Biochemist: The target is the iron donor protein CyaY from Pseudomonadota: MQFSVLCEQFLENLAQELEIKDKQSNLEIEYSDGVLNITIVETGKMYVINRNSGNQKIWFSSPFSGTDYFAFNQQQKQWLSAKDIELSSKLTAELKNYLT

The starting nanobody, numbered sequentially, is: EVQLVESGGGVVQPGGSLRLSCAASGFTFSKYAMYWYRQAAGIERELIASITKKGKAHYVKSVKGRFTISRDNSENTMYLQMNSLRAEDTGLYYCAKGMMVGPSQLDLPPDEYFYWGQGTLVTVSS

Co-folded model of the target and the binder:
Amino acid sequence: MQFSVLCEQFLENLAQELEIKDKQSNLEIEYSDGVLNITIVETGKMYVINRNSGNQKIWFSSPFSGTDYFAFNQQQKQWLSAKDIELSSKLTAELKNYLT
Amino acid sequence: EVQLVESGGGVVQPGGSLRLSCAASGFTFSKYAMYWYRQAAGIERELIASITKKGKAHYVKSVKGRFTISRDNSENTMYLQMNSLRAEDTGLYYCAKGMMVGPSQLDLPPDEYFYWGQGTLVTVSS
Repeated sequence: MQFSVLCEQFLENLAQELEIKDKQSNLEIEYSDGVLNITIVETGKMYVINRNSGNQKIWFSSPFSGTDYFAFNQQQKQWLSAKDIELSSKLTAELKNYLT
Repeated sequence: EVQLVESGGGVVQPGGSLRLSCAASGFTFSKYAMYWYRQAAGIERELIASITKKGKAHYVKSVKGRFTISRDNSENTMYLQMNSLRAEDTGLYYCAKGMMVGPSQLDLPPDEYFYWGQGTLVTVSS
């Protein structure tokens, strides 16, 4: 499966899952054309998570943990950082207090 | 085109009240969170209150209990009721709406992640 298709499926699904988990609408979640923005309404702080076709990775910018890149691991079927951190798990952990 | 127009600012004595309005156009108002920021002279804009699309309000400590944010989705308008005003509340008050931000915008100041109105001036003096 091509990088662009894997990335689109992942980012769009992540946005949808966050919308479902965010029952109190503490987050403002926008996805369009490979760019996912997540704004914490309480503070105005924003995540930017987007497709980088140039290096075939997802670029991740957190207002709390800074920036990182995530590559798709074919055997684990996960998007992993260079330190083997899974993107969805990292994001959910940082946002846990807003997703309850 | 997103447009935000604040009104209701003015001069008021300490302990007085003002009600600010933010008229919004160019987007589906009911689908988005809205924000009030203020800027005193020599200071960066600060978030003071926000309201989710479902009407849940958030406040910074310095205004909680004195200010009330609300929205009227049928009027495409957000409000800020300011009671018990103090001299330190003097400043320009901006309404804001988030914008879609990609990597090229992240080198910009954080206030460039929002659409802003022109601001309405609140002066609290005796």

Structural biologist: All structures and binding changes here are computed predictions, not laboratory measurements.

Biochemist: What does Tyr35Pro/Val101Tyr do to the binder?

Structural biologist: It is predicted to weaken binding greatly, so the starting design remains our template, the best so far. Originally, Tyr35 in CDR1 rests on target Val41, while Val101 in CDR3 meets target Met46 and Val48. The variant has no reliable placement; proline may disturb its strand, or tyrosine may crowd the interface.

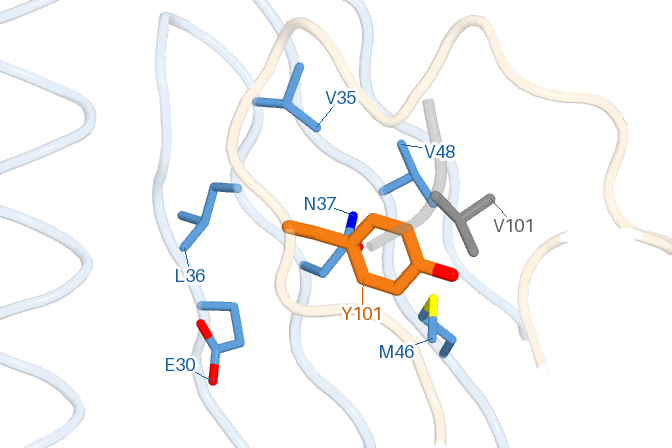
Val101Tyr overlaid on the template's pose, with the old side chain gray, the new one orange and target residues, including Asn37, Met46 and Val48, blue. Dashes in these pictures mark polar contacts in a single prediction; only those that persist from model to model count as bonds in the text.

Biochemist: And Ala33Leu/Val101Ile?

Structural biologist: That ranks far worse than the template. Ala33 in CDR1 and Val101 use their backbones to hydrogen-bond to target Glu28 and Asn37, respectively. Larger side chains might obstruct such close approaches, but the variant's position is too uncertain to tell.

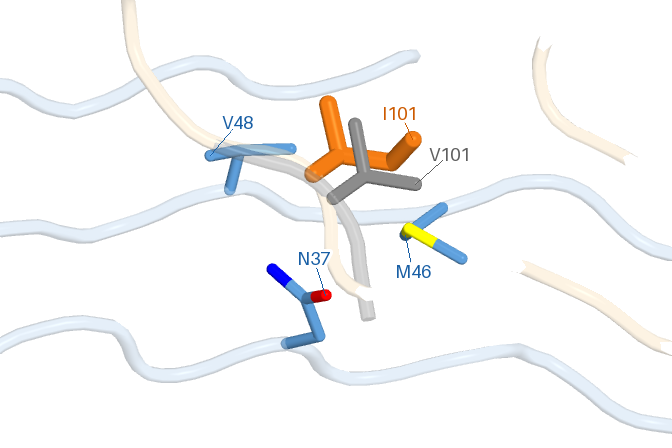
Val101Ile beside target Asn37, Met46 and Val48.

Biochemist: How does Thr52Met/Leu106Tyr fare?

Structural biologist: It is expected to reduce affinity sharply. In the template, Thr52 in CDR2 touches target Ser25 and Val41, and Leu106 in CDR3 covers hydrophobic target Val48 and Trp59. Both replacements are bigger and may not fit, though no dependable complex emerges.

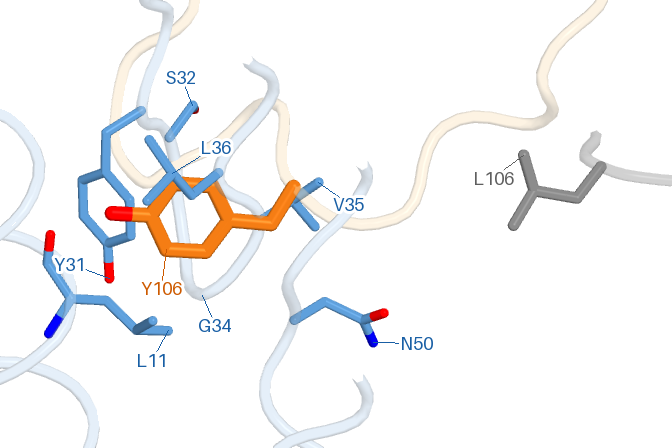
Leu106Tyr overlaid on the template's pose, near target Tyr31, Val35 and Asn50.

Biochemist: What about Ala33Thr/Asp107Glu?

Structural biologist: This step ranks far worse. Thr33 keeps alanine's contacts and adds a hydrogen bond to target Glu28, while CDR3 position 107 makes no lasting contact either way. In CDR2, Ser50 stops packing against target Val41, but new hydrogen bonds appear nearby. These contacts don't explain so large a drop.

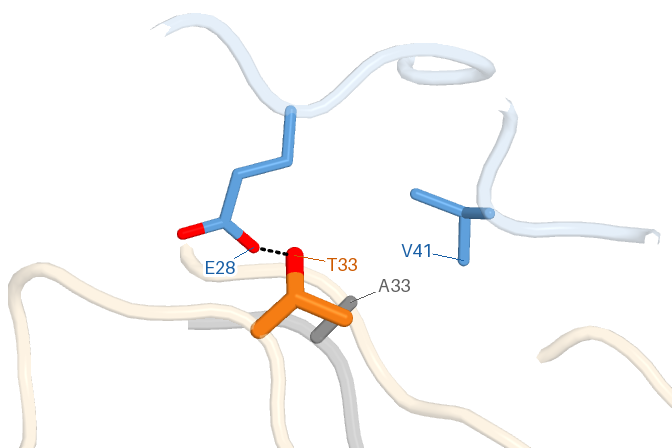
Ala33Thr with target Glu28 and Val41.

Biochemist: What happens with Ser50Pro/Tyr113Asp?

Structural biologist: Binding is predicted to weaken greatly, and the binder cannot be placed with confidence. The template's Ser50 hydrogen-bonds to the backbone of target Val41, whereas Tyr113 in CDR3 only grazes target Met46. Proline lacks serine's hydroxyl, which may contribute.

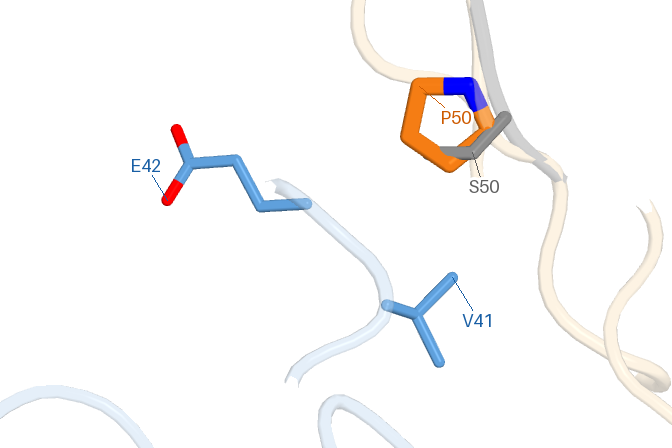
Ser50Pro superimposed on the template's pose, by target Val41 and Glu42.

Biochemist: And Met100His/Val101Ile, both in CDR3?

Structural biologist: Predicted binding is about unchanged, so the template stays. Met100 lies across target Glu30, Tyr31, Ser32, Val35 and Asn37. Histidine retains much of that and hydrogen-bonds to Asn37 and the Ser32 backbone, but binder residues 101 and 106 lose hydrophobic packing, perhaps offsetting the gain. Tolerance of Ile101 here suggests Leu33 is the greater problem in the earlier pair.

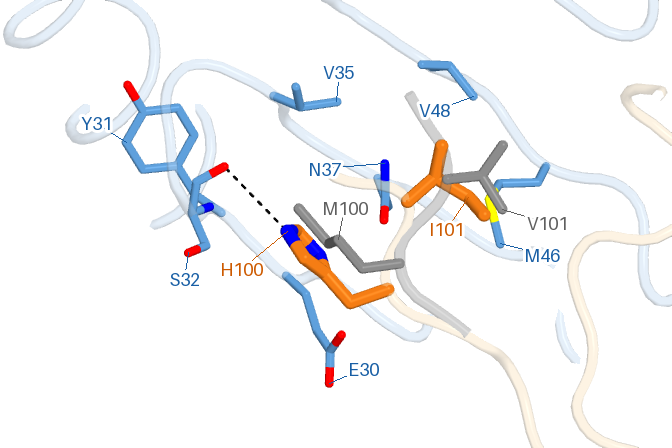
Met100His/Val101Ile against target Ser32, Asn37, Met46 and Val48.

Biochemist: Where does Ala33Thr/Met100Pro land?

Structural biologist: It ranks far worse, with no trustworthy binding geometry. Proline could bend CDR3 and forfeit methionine's broad contact. However, both variants with threonine replacing Ala33, beside target Glu28 and Val41, fare badly, so proline cannot take all the blame on this evidence.

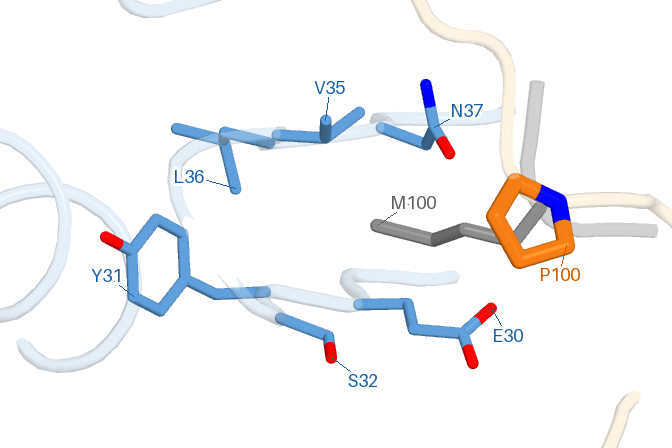
Met100Pro near target Glu30, Ser32, Val35 and Asn37.

Biochemist: What does Met100Tyr/Gly102Tyr give?

Structural biologist: Expected affinity is much the same, and neither mutation is kept. Tyr100 covers most of methionine's patch and hydrogen-bonds to the target backbone at Ser32 and Val35. Tyr102 leans on target Val35, which glycine only brushes. This stretch of CDR3 seems to have room for rings.

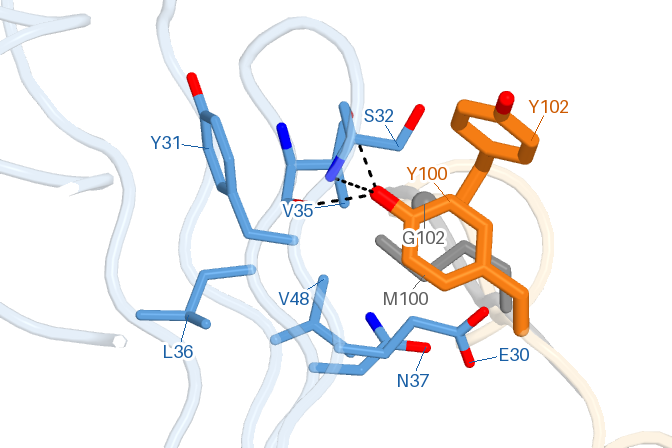
Met100Tyr/Gly102Tyr with target Ser32, Val35, Asn37 and Val48.

Biochemist: How about Lys54Arg/Met99Val?

Structural biologist: It is predicted to weaken binding. Arginine in CDR2 touches target Ser25 as lysine does, and CDR3 position 99 stays marginal to target Asn37 and Met46. Binder Tyr32 even gains a hydrogen bond to target Glu30, so the contacts leave the decline unexplained.

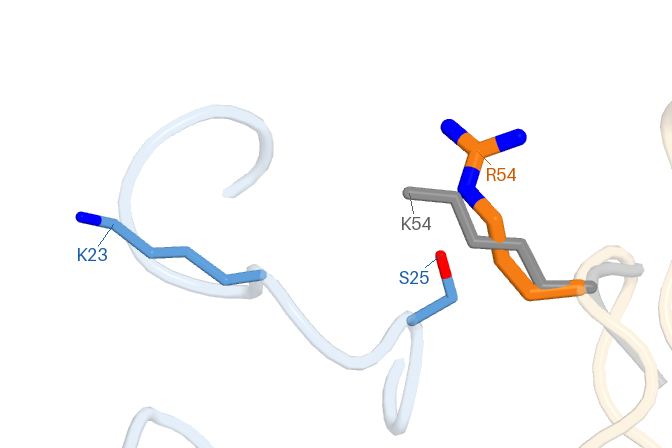
Lys54Arg beside target Lys23 and Ser25.

Biochemist: And Thr52Tyr/Lys56Thr in CDR2?

Structural biologist: That ranks far worse, and no convincing arrangement emerges. A ring may fit poorly where Thr52 meets target Ser25 and Val41, and threonine is probably too short to reproduce Lys56's hydrogen bond to target Asn26.

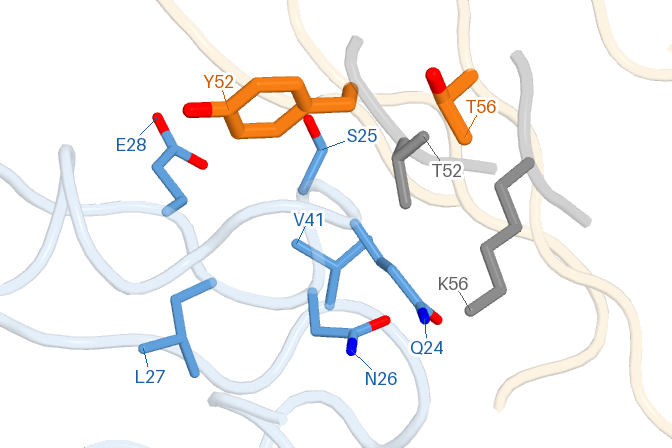
Thr52Tyr/Lys56Thr near target Ser25, Asn26 and Val41.

Biochemist: What comes of Tyr32Lys/Met100Phe?

Structural biologist: It is predicted to strengthen binding and becomes the template. Tyr32 in CDR1 hardly reaches target Glu28 and Glu30, whereas positively charged lysine forms salt bridges with both. Phe100 preserves packing against target Glu30, Ser32, Val35 and Asn37. Charge pairing is a plausible cause, although neither mutation is tested alone.

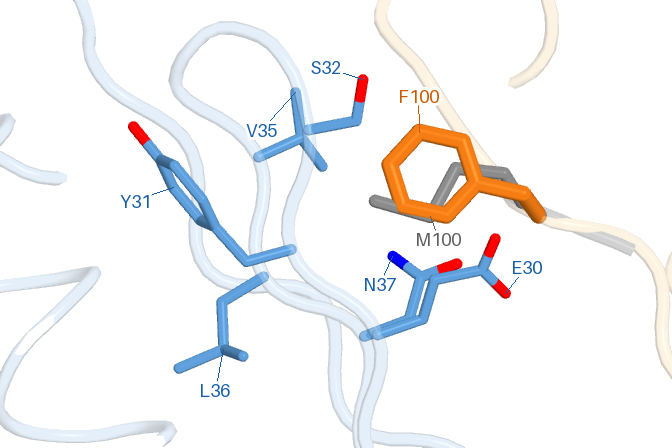
Met100Phe against target Glu30, Ser32, Val35 and Asn37.

Biochemist: What does Ser50Thr/Thr52Asp do?

Structural biologist: It ranks worse than the new template. Thr50 keeps the hydrogen bond to target Val41, but Asp52 largely lets go of target Ser25 and Val41, and binder Tyr35 also loses Val41. A carboxylate probably makes a poor neighbour for that hydrophobic side chain.

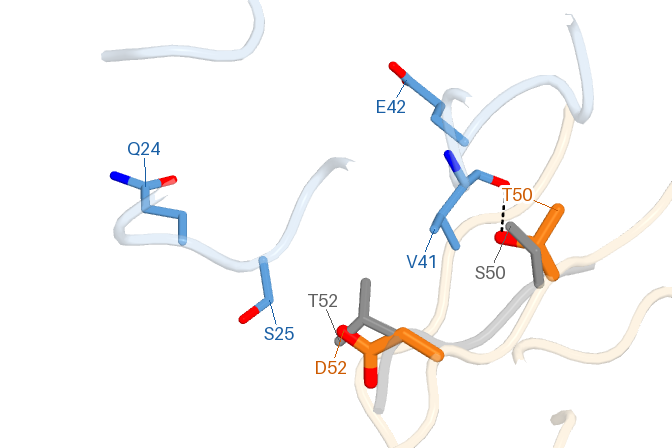
Ser50Thr/Thr52Asp with target Ser25, Val41 and Glu42.

Biochemist: And Thr52Trp/Phe100Lys?

Structural biologist: This step is expected to reduce affinity. Trp52 retains threonine's contacts and hydrogen-bonds to the backbone of target Leu27, so bulk alone cannot explain the results at 52. Lys100 holds only target Val35 from phenylalanine's broad patch, which may account for the loss.

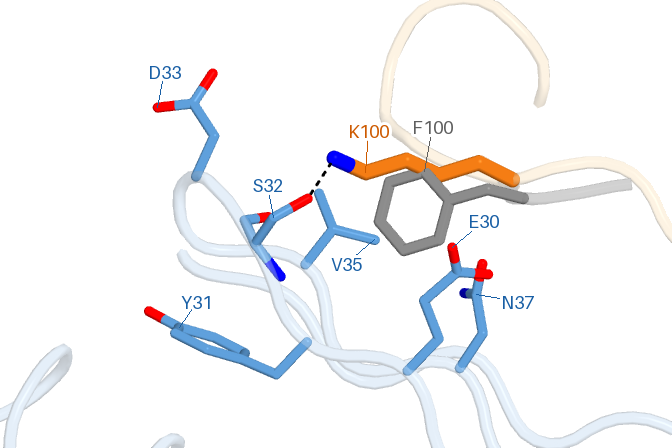
Phe100Lys near target Glu30, Ser32, Val35 and Asn37.

Biochemist: How does Ser50Arg/Leu106Arg compare?

Structural biologist: Predicted binding is much weaker, with no credible docked structure. The template's small Ser50 sits against target Val41, and its Leu106 against target Trp59. Long, charged arginines plausibly suit neither surface.

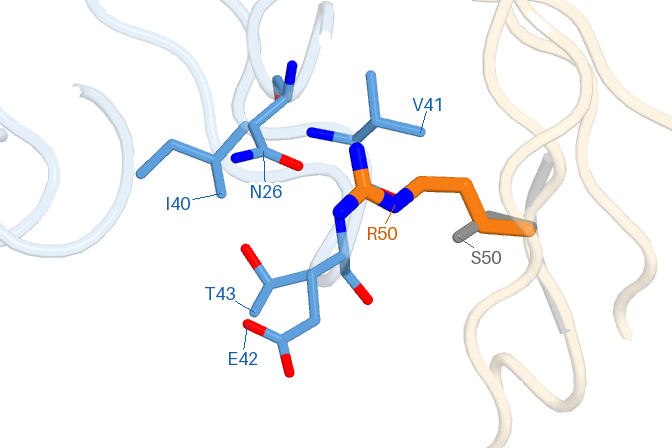
Ser50Arg overlaid on the template's pose, near target Val41, Glu42 and Thr43.

Biochemist: What about Lys56Leu/Phe100Ile?

Structural biologist: It ranks worse. Leucine cannot make lysine's hydrogen bond to target Asn26, and branched isoleucine merely skims target Glu30 and Asn37, where the ring packs. Binder Lys32 also loses its salt bridge to target Glu28, so several losses may add up.

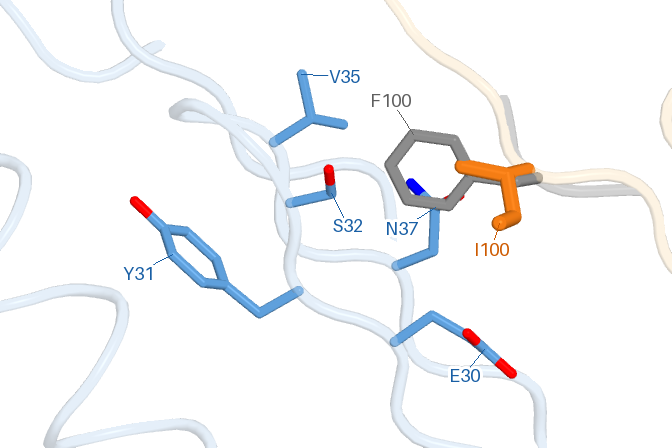
Phe100Ile beside target Glu30, Val35 and Asn37.

Biochemist: And His58Phe/Tyr113Lys?

Structural biologist: The pair is expected to enhance affinity and is carried forward as the template. His58 in CDR2 contacts target Glu42, while phenylalanine also reaches Asn26 and Val41. Lys113 gives up tyrosine's packing against target Met46, and binder Phe114 loosens from target Gly44. The more hydrophobic ring at 58 may drive the gain, but its effect isn't isolated.

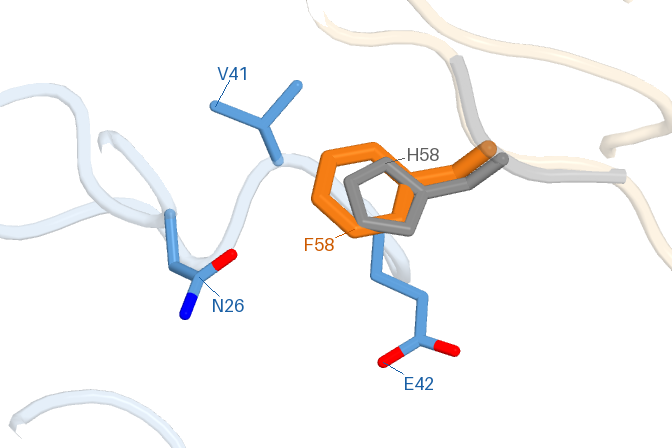
His58Phe with target Asn26, Val41 and Glu42.

Biochemist: What happens with Lys32Tyr/Phe58His?

Structural biologist: Restoring these starting residues is predicted to weaken binding greatly, leaving the complex poorly defined. It removes both the charge that pairs with target Glu28 and Glu30 and the phenyl ring against target Val41. At least one apparently matters a great deal in this template.

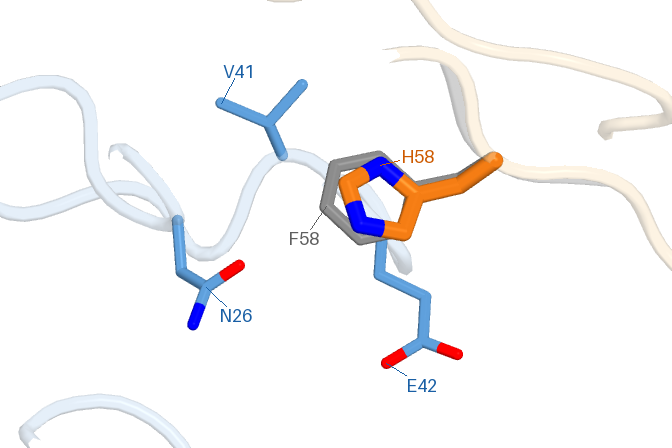
Phe58His superimposed on the template's pose, by target Asn26, Val41 and Glu42.

Biochemist: How does Gly98Thr/Phe114Tyr in CDR3 fare?

Structural biologist: It ranks about level, so the template stands. Unlike glycine, Thr98 engages the target, hydrogen-bonding to Glu28 and touching Met46. Tyr114 turns a glancing contact with target Gly44 into a hydrogen bond to its backbone. The new bonds may only repay the cost of displacing water.

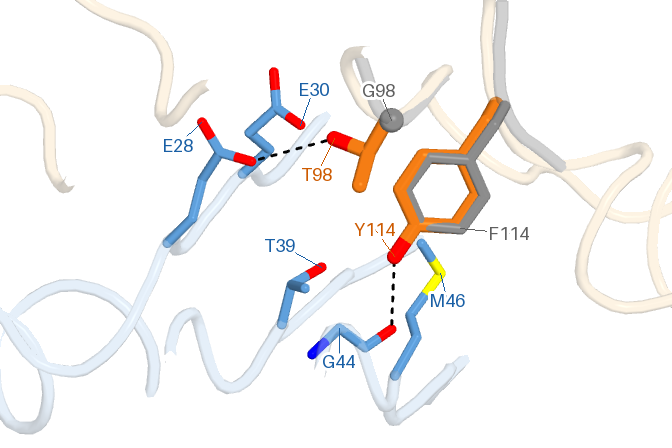
Gly98Thr/Phe114Tyr near target Glu28, Gly44 and Met46.

Biochemist: Which design comes out best overall?

Structural biologist: Tyr32Lys/His58Phe/Met100Phe/Tyr113Lys, which ranks far better than the start and has a confidently predicted interface: EVQLVESGGGVVQPGGSLRLSCAASGFTFSKKAMYWYRQAAGIERELIASITKKGKAFYVKSVKGRFTISRDNSENTMYLQMNSLRAEDTGLYYCAKGMFVGPSQLDLPPDEKFYWGQGTLVTVSS

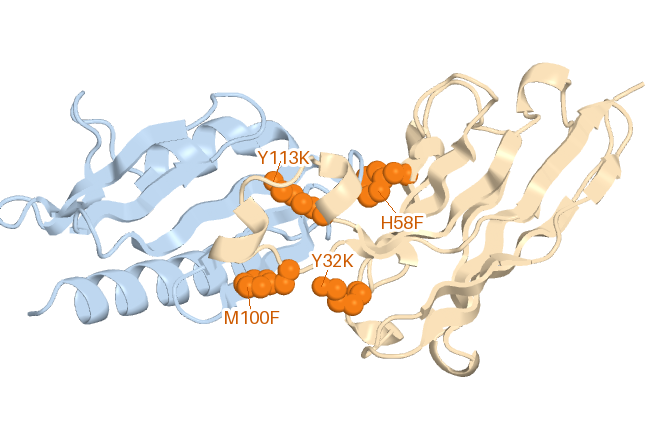
The final complex, with the target pale blue, the binder pale orange and the side chains that differ from the start as orange spheres.

Biochemist: So what does this target want from a binder?

Structural biologist: The predictions favor a positive charge at binder position 32, facing target Glu28 and Glu30, and a hydrophobic ring at 58, against target Asn26, Val41 and Glu42. Binder position 100 needs broad coverage of target Glu30, Ser32, Val35 and Asn37. Phenylalanine supplies it, and methionine, histidine and tyrosine appear acceptable.

They also favor retaining the binder's Ala33, Tyr35, Ser50 and Thr52 around target Val41, Lys56 as a hydrogen-bond donor to target Asn26, and hydrophobic Val101 and Leu106 over target Met46, Val48 and Trp59.

They disfavor enlarging binder residue 33, replacing 50 or 52, putting proline at 35, using tyrosine or arginine at 106, and using proline, lysine or isoleucine at 100. Because the mutations come in pairs, these individual preferences are inferences. Extra hydrogen bonds alone are no guarantee of better predicted binding.